Tuning a minibinder against a Bacteroides DUF4625 protein

The target is a DUF4625 domain-containing protein from Bacteroides, or possibly one domain of it.

Target sequence: MRNLCKKGAGILLAVLCLSACSDSKSNYPGEYVGFEKMTATYTFSKTAEDQDISIKIIAAEKQDKDREVTLAGKWKPGEQPAFRLMDTKVIIPAKKKSATARIRFFPRQMKQNTEVRIICSPKDKNVKQTQLTLKLVVK

Starting binder: QEEIEETLQRMRELQEYVRELEQEPEEEWQEQGAANVSDEELRQQRPQMERNYGQFLQGLLEERLREQ

Co-folded model of the target and the binder:
Amino acid sequence: MRNLCKKGAGILLAVLCLSACSDSKSNYPGEYVGFEKMTATYTFSKTAEDQDISIKIIAAEKQDKDREVTLAGKWKPGEQPAFRLMDTKVIIPAKKKSATARIRFFPRQMKQNTEVRIICSPKDKNVKQTQLTLKLVVK
Amino acid sequence: QEEIEETLQRMRELQEYVRELEQEPEEEWQEQGAANVSDEELRQQRPQMERNYGQFLQGLLEERLREQ
């Protein structure tokens, strides 16, 4: 029973990977630089103090050189930003597979539940951008 | 064992998120930070971003399975 469920899950993931089979297969997953997750949810009290939350930038493989990425934050039209990127240029050091970046949130400025998108743009243009969607819940 | 289940959960979340994005209306979002990234460019690149992340997750899953 459990093996059948695992095989089923593998089949679903293979469909997603088949859509990527048209790409050149060199150094996969070694070319991935970006976020561990596509989405994350943070919940704040409406009266909470400003607070920093760290997000992780990862690489699939270590390299012998530093790798720089830049971060941009996007928020919905018509809303005030309730966040600030405290680190906008982040370096994954040589021989390491990760680095962190700080995002400052301002819960008292959040008038409603909302969404922020963080875009990671590696300096190496051969490495593709990635996105992390932050779902912000205010209660 | 828990790492494998966590990776599978991220794969399921990717599928659901992709479906949500396909239904998203076109909008121009506001921006801060060092990179200037247009929303149209992001929409055009999104299928490749999703494929790259999916391939990363599949590689991670295979590595975890080998360690068992």

All structures here are computed, and every effect on binding is a prediction that no experiment has checked.

1. The first candidate, Q1W/E28Y, gives a large predicted loss. Both binder positions lie in loops, where Q1 has no lasting target contact and E28 only grazes the target's P77. With the two aromatic side chains in place, the binder cannot be placed reliably. The sparse original contacts do not explain why, and the starting binder remains the parent sequence.

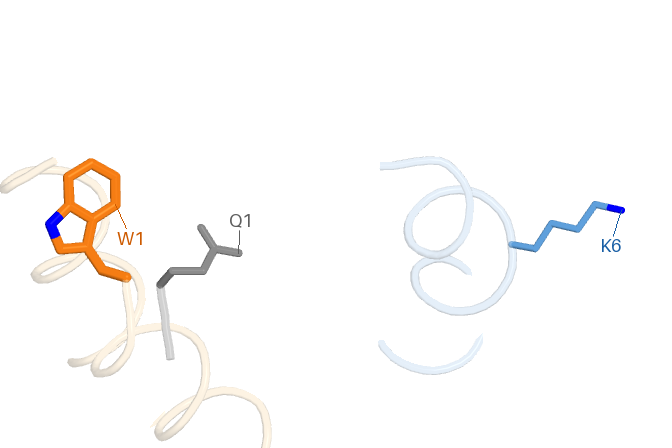
Q1W is shown with target K6, with the old side chain in gray, the new one in orange and target residues in blue. In every panel, a dashed line is a polar contact in that particular model; only those that persist from model to model count as bonds in the text.

2. E24M/D39G underperforms badly in silico. The binder's loop residue E24 forms a salt bridge with target R117, and D39 in helix 2 forms another with target K74. Neither methionine nor glycine can pair with a positive charge, which may be why no dependable binding mode emerges, though the two effects cannot be separated.

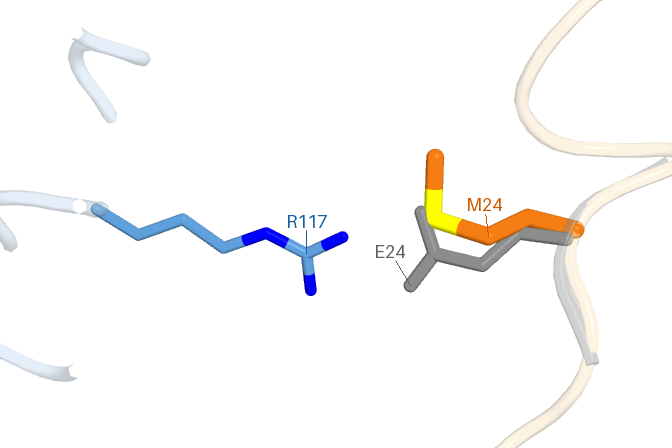
E24M is shown beside target R117.

3. W29F on its own brings a predicted loss. This binder loop tryptophan rests against target K74, W75, K76, P77, E115 and R117. Phenylalanine leaves the binder's placement uncertain, suggesting that a single ring is too small to cover the same patch.

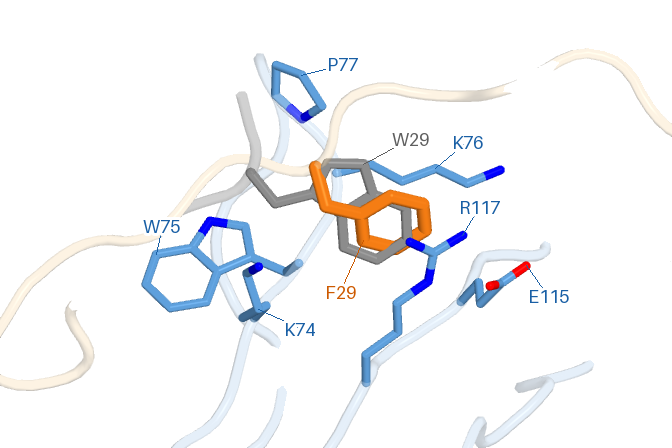
W29F is shown among target K74, W75, K76, P77, E115 and R117.

4. E31Q/Q55N outperforms the parent sequence in silico and replaces it. In the binder's strand, E31 touches target A72 and forms a salt bridge with K74, while Q31 simply lies against K74. In helix 2, both Q55 and N55 only skim the target near P29. This salt bridge appears dispensable, but the contacts offer no clear reason for the gain.

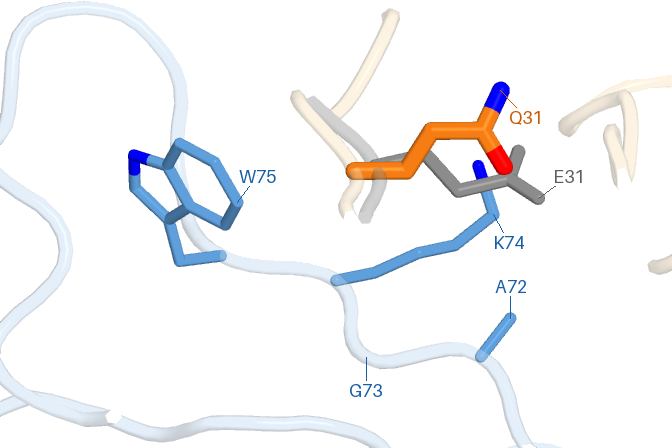
E31Q is shown alongside target A72, G73, K74 and W75.

5. With Y17M/F56E, the predicted loss is large. Y17 in binder helix 1 contacts target M38 and T39 and hydrogen-bonds to Q131 and T133. F56 in helix 2 sits against target P29, Y32, I58 and A60. The candidate yields no trustworthy complex. Putting a charge on that largely nonpolar patch is a plausible cause, although losing the tyrosine may contribute.

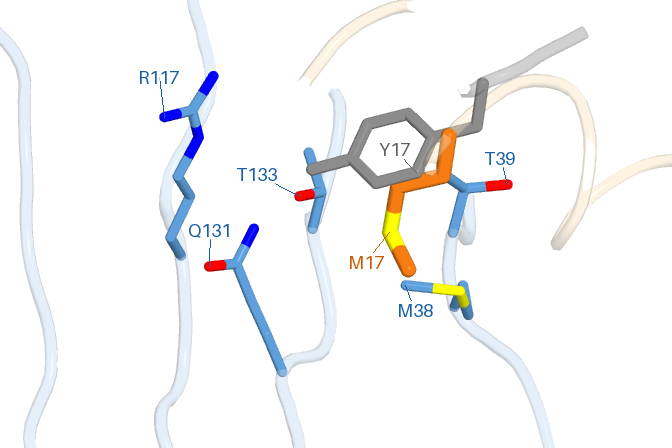
Y17M is overlaid on the parent sequence's pose, with target M38, T39, R117, Q131 and T133.

6. Q45F underperforms in silico. The binder's Q45, in helix 2, just brushes target Q129, and phenylalanine finds no consistent partner at all. The substitution probably adds a greasy surface with nothing on the target to bury it.

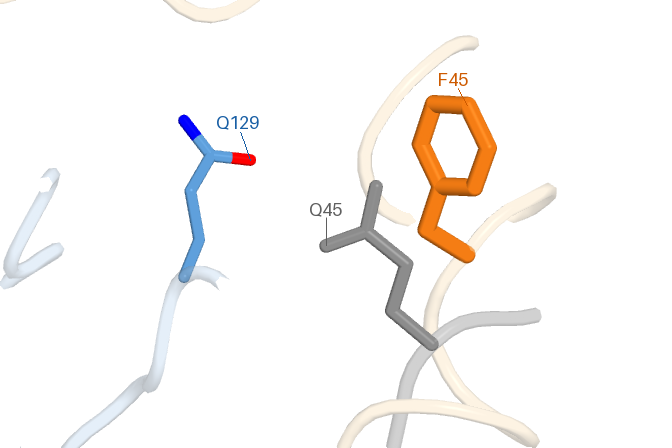
Q45F is shown with target Q129.

7. A large predicted loss follows W29M/Q32N. Besides removing the binder's broad tryptophan ring, it shortens Q32, a strand residue that pairs backbones with target G73, nestles against W75 and F83, and hydrogen-bonds to the backbone of F83 and L85. Asparagine may fall short of those partners, but with two substitutions and no reliable pose, that remains a guess.

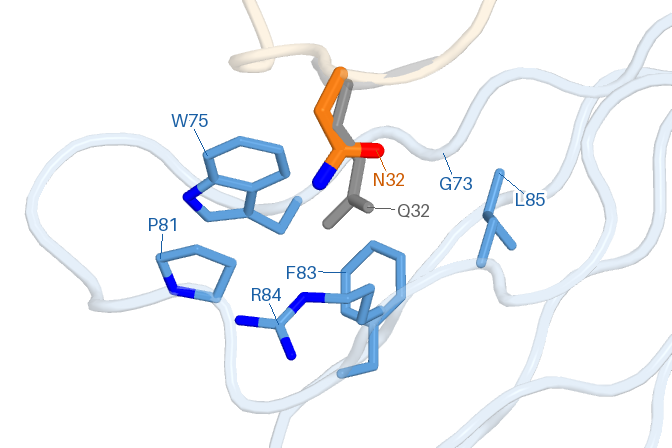
Q32N is shown with target G73, W75, P81, F83, R84 and L85.

8. L21M delivers a predicted gain and joins the parent sequence. At this position in binder helix 1, leucine and methionine both make only glancing contact with target R117, and binder Y17 loses its hydrogen bond to target T133. The flexible methionine may fit more comfortably, but the contacts do not account for the result.

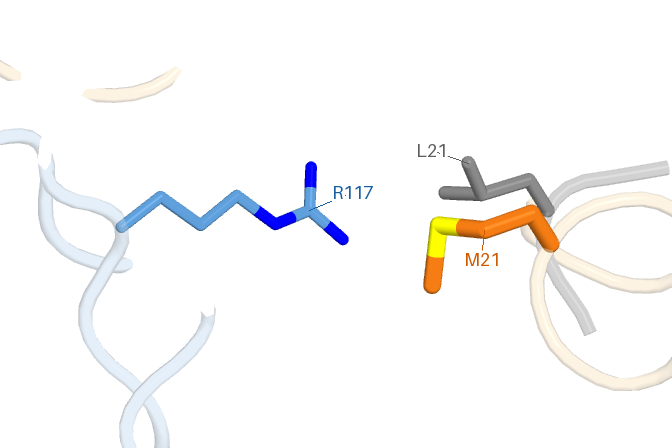
L21M is shown next to target R117.

9. W29N/Q58G underperforms by a wide margin in silico. In the binder's loop, N29 still touches target K74 and W75 but gives up K76, P77, E115, V116 and R117, and binder Q32 loses its packing against target G73. Binder position 58 has no persistent target contact before or after. The shrunken loop footprint is a likely cause, though glycine could also destabilize helix 2.

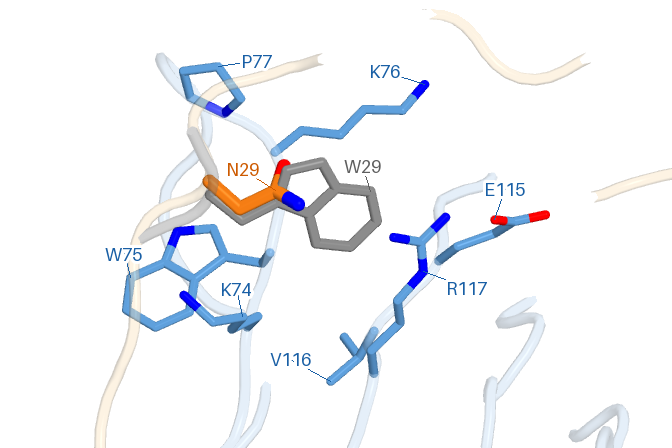
W29N is shown with target K74 through P77 and E115 through R117.

10. For Y17H/Q30N, the result is a predicted gain, and both substitutions carry forward. In binder helix 1, H17 stays against target M38 but drops the hydrogen bond to Q131. In the strand, N30 keeps its backbone pairing with target W75 and its bond to the K76 backbone, while letting go of P77 and E79. Binder L14 and M21 now settle against target M38 and R117, respectively, so closer helix packing may outweigh the lost bonds.

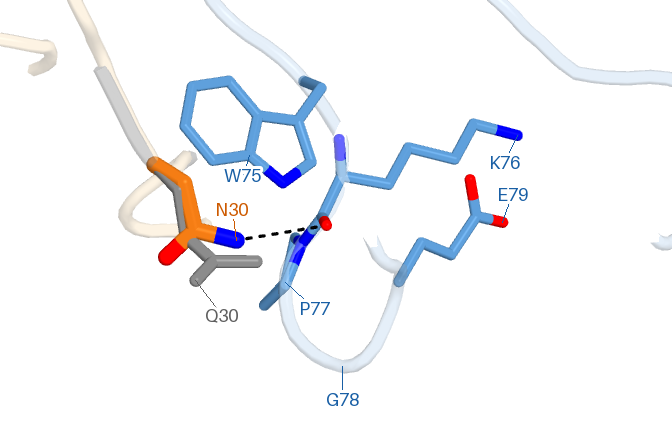
Q30N is shown along target W75, K76, P77, G78 and E79.

11. A35L is essentially neutral in silico and is not kept. The binder's loop alanine hardly reaches target T70 and A72, whereas leucine makes firm contact with A72 and I119. However, binder A34 loses its backbone bond to target L71, and binder Q32 trades packing against target G73 and W75 for R84. The new contacts seem to be offset by disturbance next door.

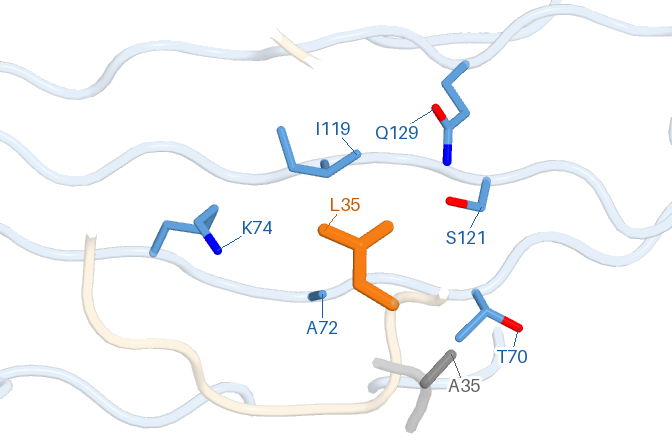
A35L is shown with target T70, A72, K74, I119, S121 and Q129.

12. F56Q produces a steep predicted loss. From binder helix 2, phenylalanine covers target Y28, Y32, I58 and A60, of which glutamine retains only Y28. The binder shifts, picking up contacts with target T133 and M38, but its A34 and V37 lose their backbone hydrogen bonds and its Y53 leaves target Y32. Together with the earlier glutamate substitution, this suggests that position 56 needs a nonpolar anchor.

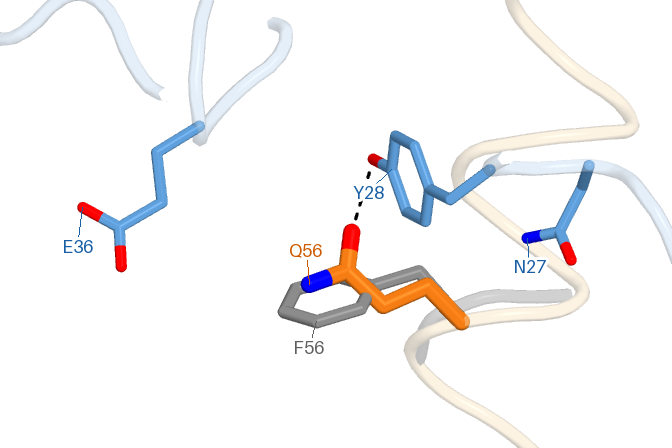
F56Q is shown with target N27, Y28 and E36, with the earlier binder overlaid on the candidate's pose.

13. W29M/Y53A heavily underperforms in silico. Y53, in binder helix 2, lies across target Y32, E36, K37 and M38 and hydrogen-bonds to the E36 backbone. Alanine has neither the ring nor the hydroxyl, and the binder's loop tryptophan disappears at the same time. No convincing complex results, and either substitution could be responsible.

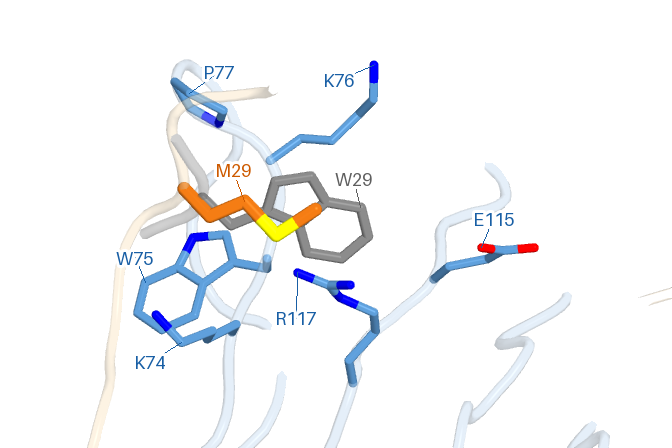
W29M is shown with target K74, W75, K76, P77, E115 and R117.

14. E28Y/N30V comes with a large predicted loss. Binder Y28, like the loop glutamate before it, only grazes target P77. In the strand, V30 keeps the backbone pairing with target W75 and touches P77, but has no polar side chain to bond with the K76 backbone. Binder W29 also loses target P77, and binder A34 its bond to target L71. Valine is not the only suspect, since E28Y also features in the first candidate's loss.

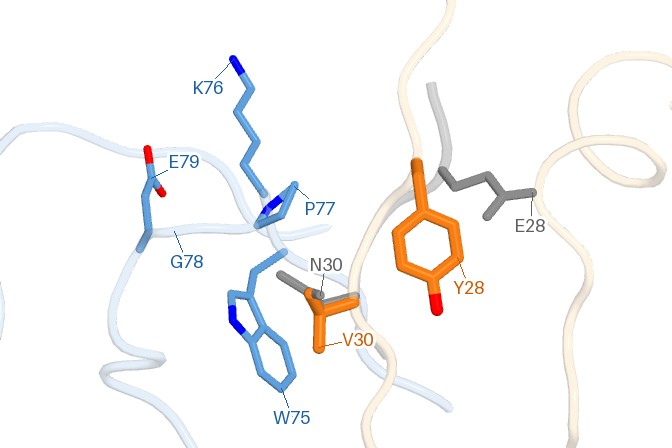
N30V and E28Y are shown with target W75, K76, P77, G78 and E79.

15. In silico, Q32M/N52V falls far below the parent sequence. M32 preserves the binder strand's pairing with target G73 and adds packing against P81 and L85, but forfeits the hydrogen bonds to the F83 and L85 backbone. In helix 2, V52 leans on target Y32, while binder F56 loses both Y32 and A60. Extra nonpolar contact apparently cannot make up for the missing bonds, the disturbed F56, or both.

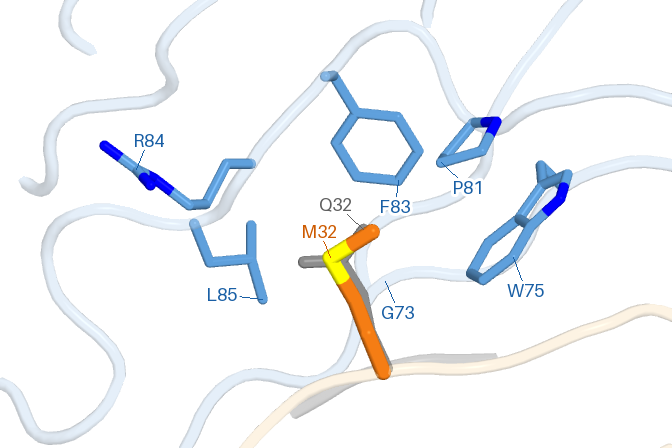
Q32M is shown among target G73, W75, P81, F83, R84 and L85.

16. Y53I causes a major predicted loss. In binder helix 2, isoleucine holds on to target M38 alone, giving up Y32, E36, K37 and the hydrogen bond to the E36 backbone. Gains elsewhere, including a bond from binder H17 to target T133, do not rescue it. The site seems to need tyrosine's reach, its hydroxyl, or both.

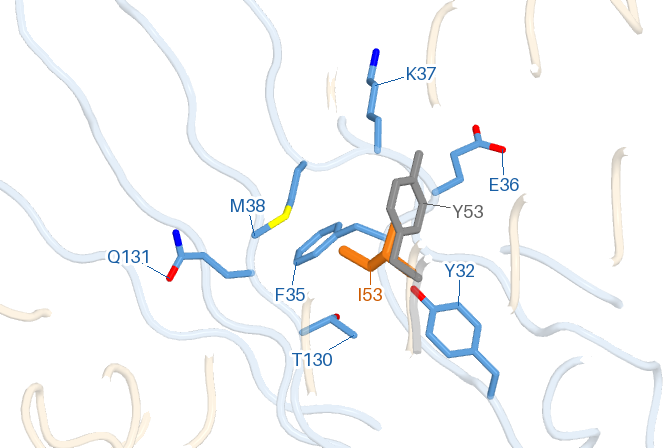
Y53I is shown with target Y32, F35 through M38, T130 and Q131.

17. R10L/E50Y outperforms the parent sequence in silico and is adopted. In binder helix 1, R10 puts a positive charge close to target K37, and leucine keeps the contact without the like charge. In helix 2, Y50 rests on target M38, which E50 scarcely reaches, while binder H17 trades M38 for target T133. Reduced repulsion and added aromatic packing could both help, but neither is tested alone.

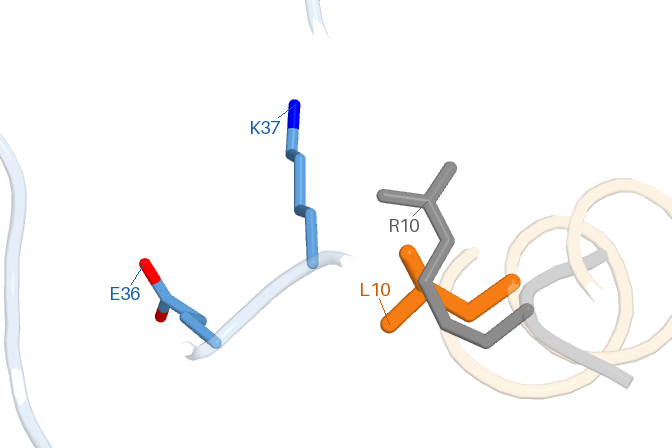
R10L is shown beside target E36 and K37.

The best design overall carries R10L/Y17H/L21M/Q30N/E31Q/E50Y/Q55N and far outperforms the starting binder in silico.

Final binder: QEEIEETLQLMRELQEHVREMEQEPEEEWNQQGAANVSDEELRQQRPQMYRNYGNFLQGLLEERLREQ

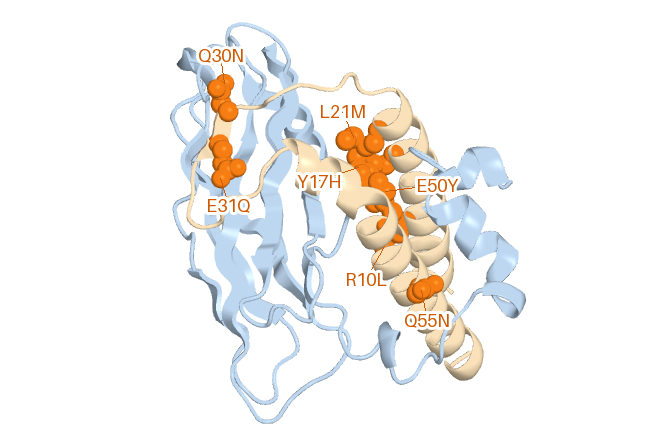
The final complex is shown with the target in pale blue, the binder in pale orange and the side chains that differ from the start as orange spheres.

The predictions favor a binder with three aromatic anchors: W29 across the target's K74 to P77 stretch and R117, Y53 at the target's E36 backbone and M38, and F56 on the nonpolar patch of target Y32, I58 and A60. Each has a single substitution that brings a predicted loss. They also favor a short binder strand paired with target G73 and W75, with amide side chains at positions 30 and 32 that can hydrogen-bond to the target's backbone.

Around that core, the preferred binder keeps acidic E24 and D39 opposite target R117 and K74, and places methionine at 21. It also has an uncharged residue at 10 beside target K37 and an aromatic at 50 on target M38, a combination supported only as a pair. The models argue against shrinking the anchors, making position 56 polar, trading the strand's side-chain hydrogen bonds for nonpolar contact, or adding an aromatic ring where it finds no partner, as at binder position 45.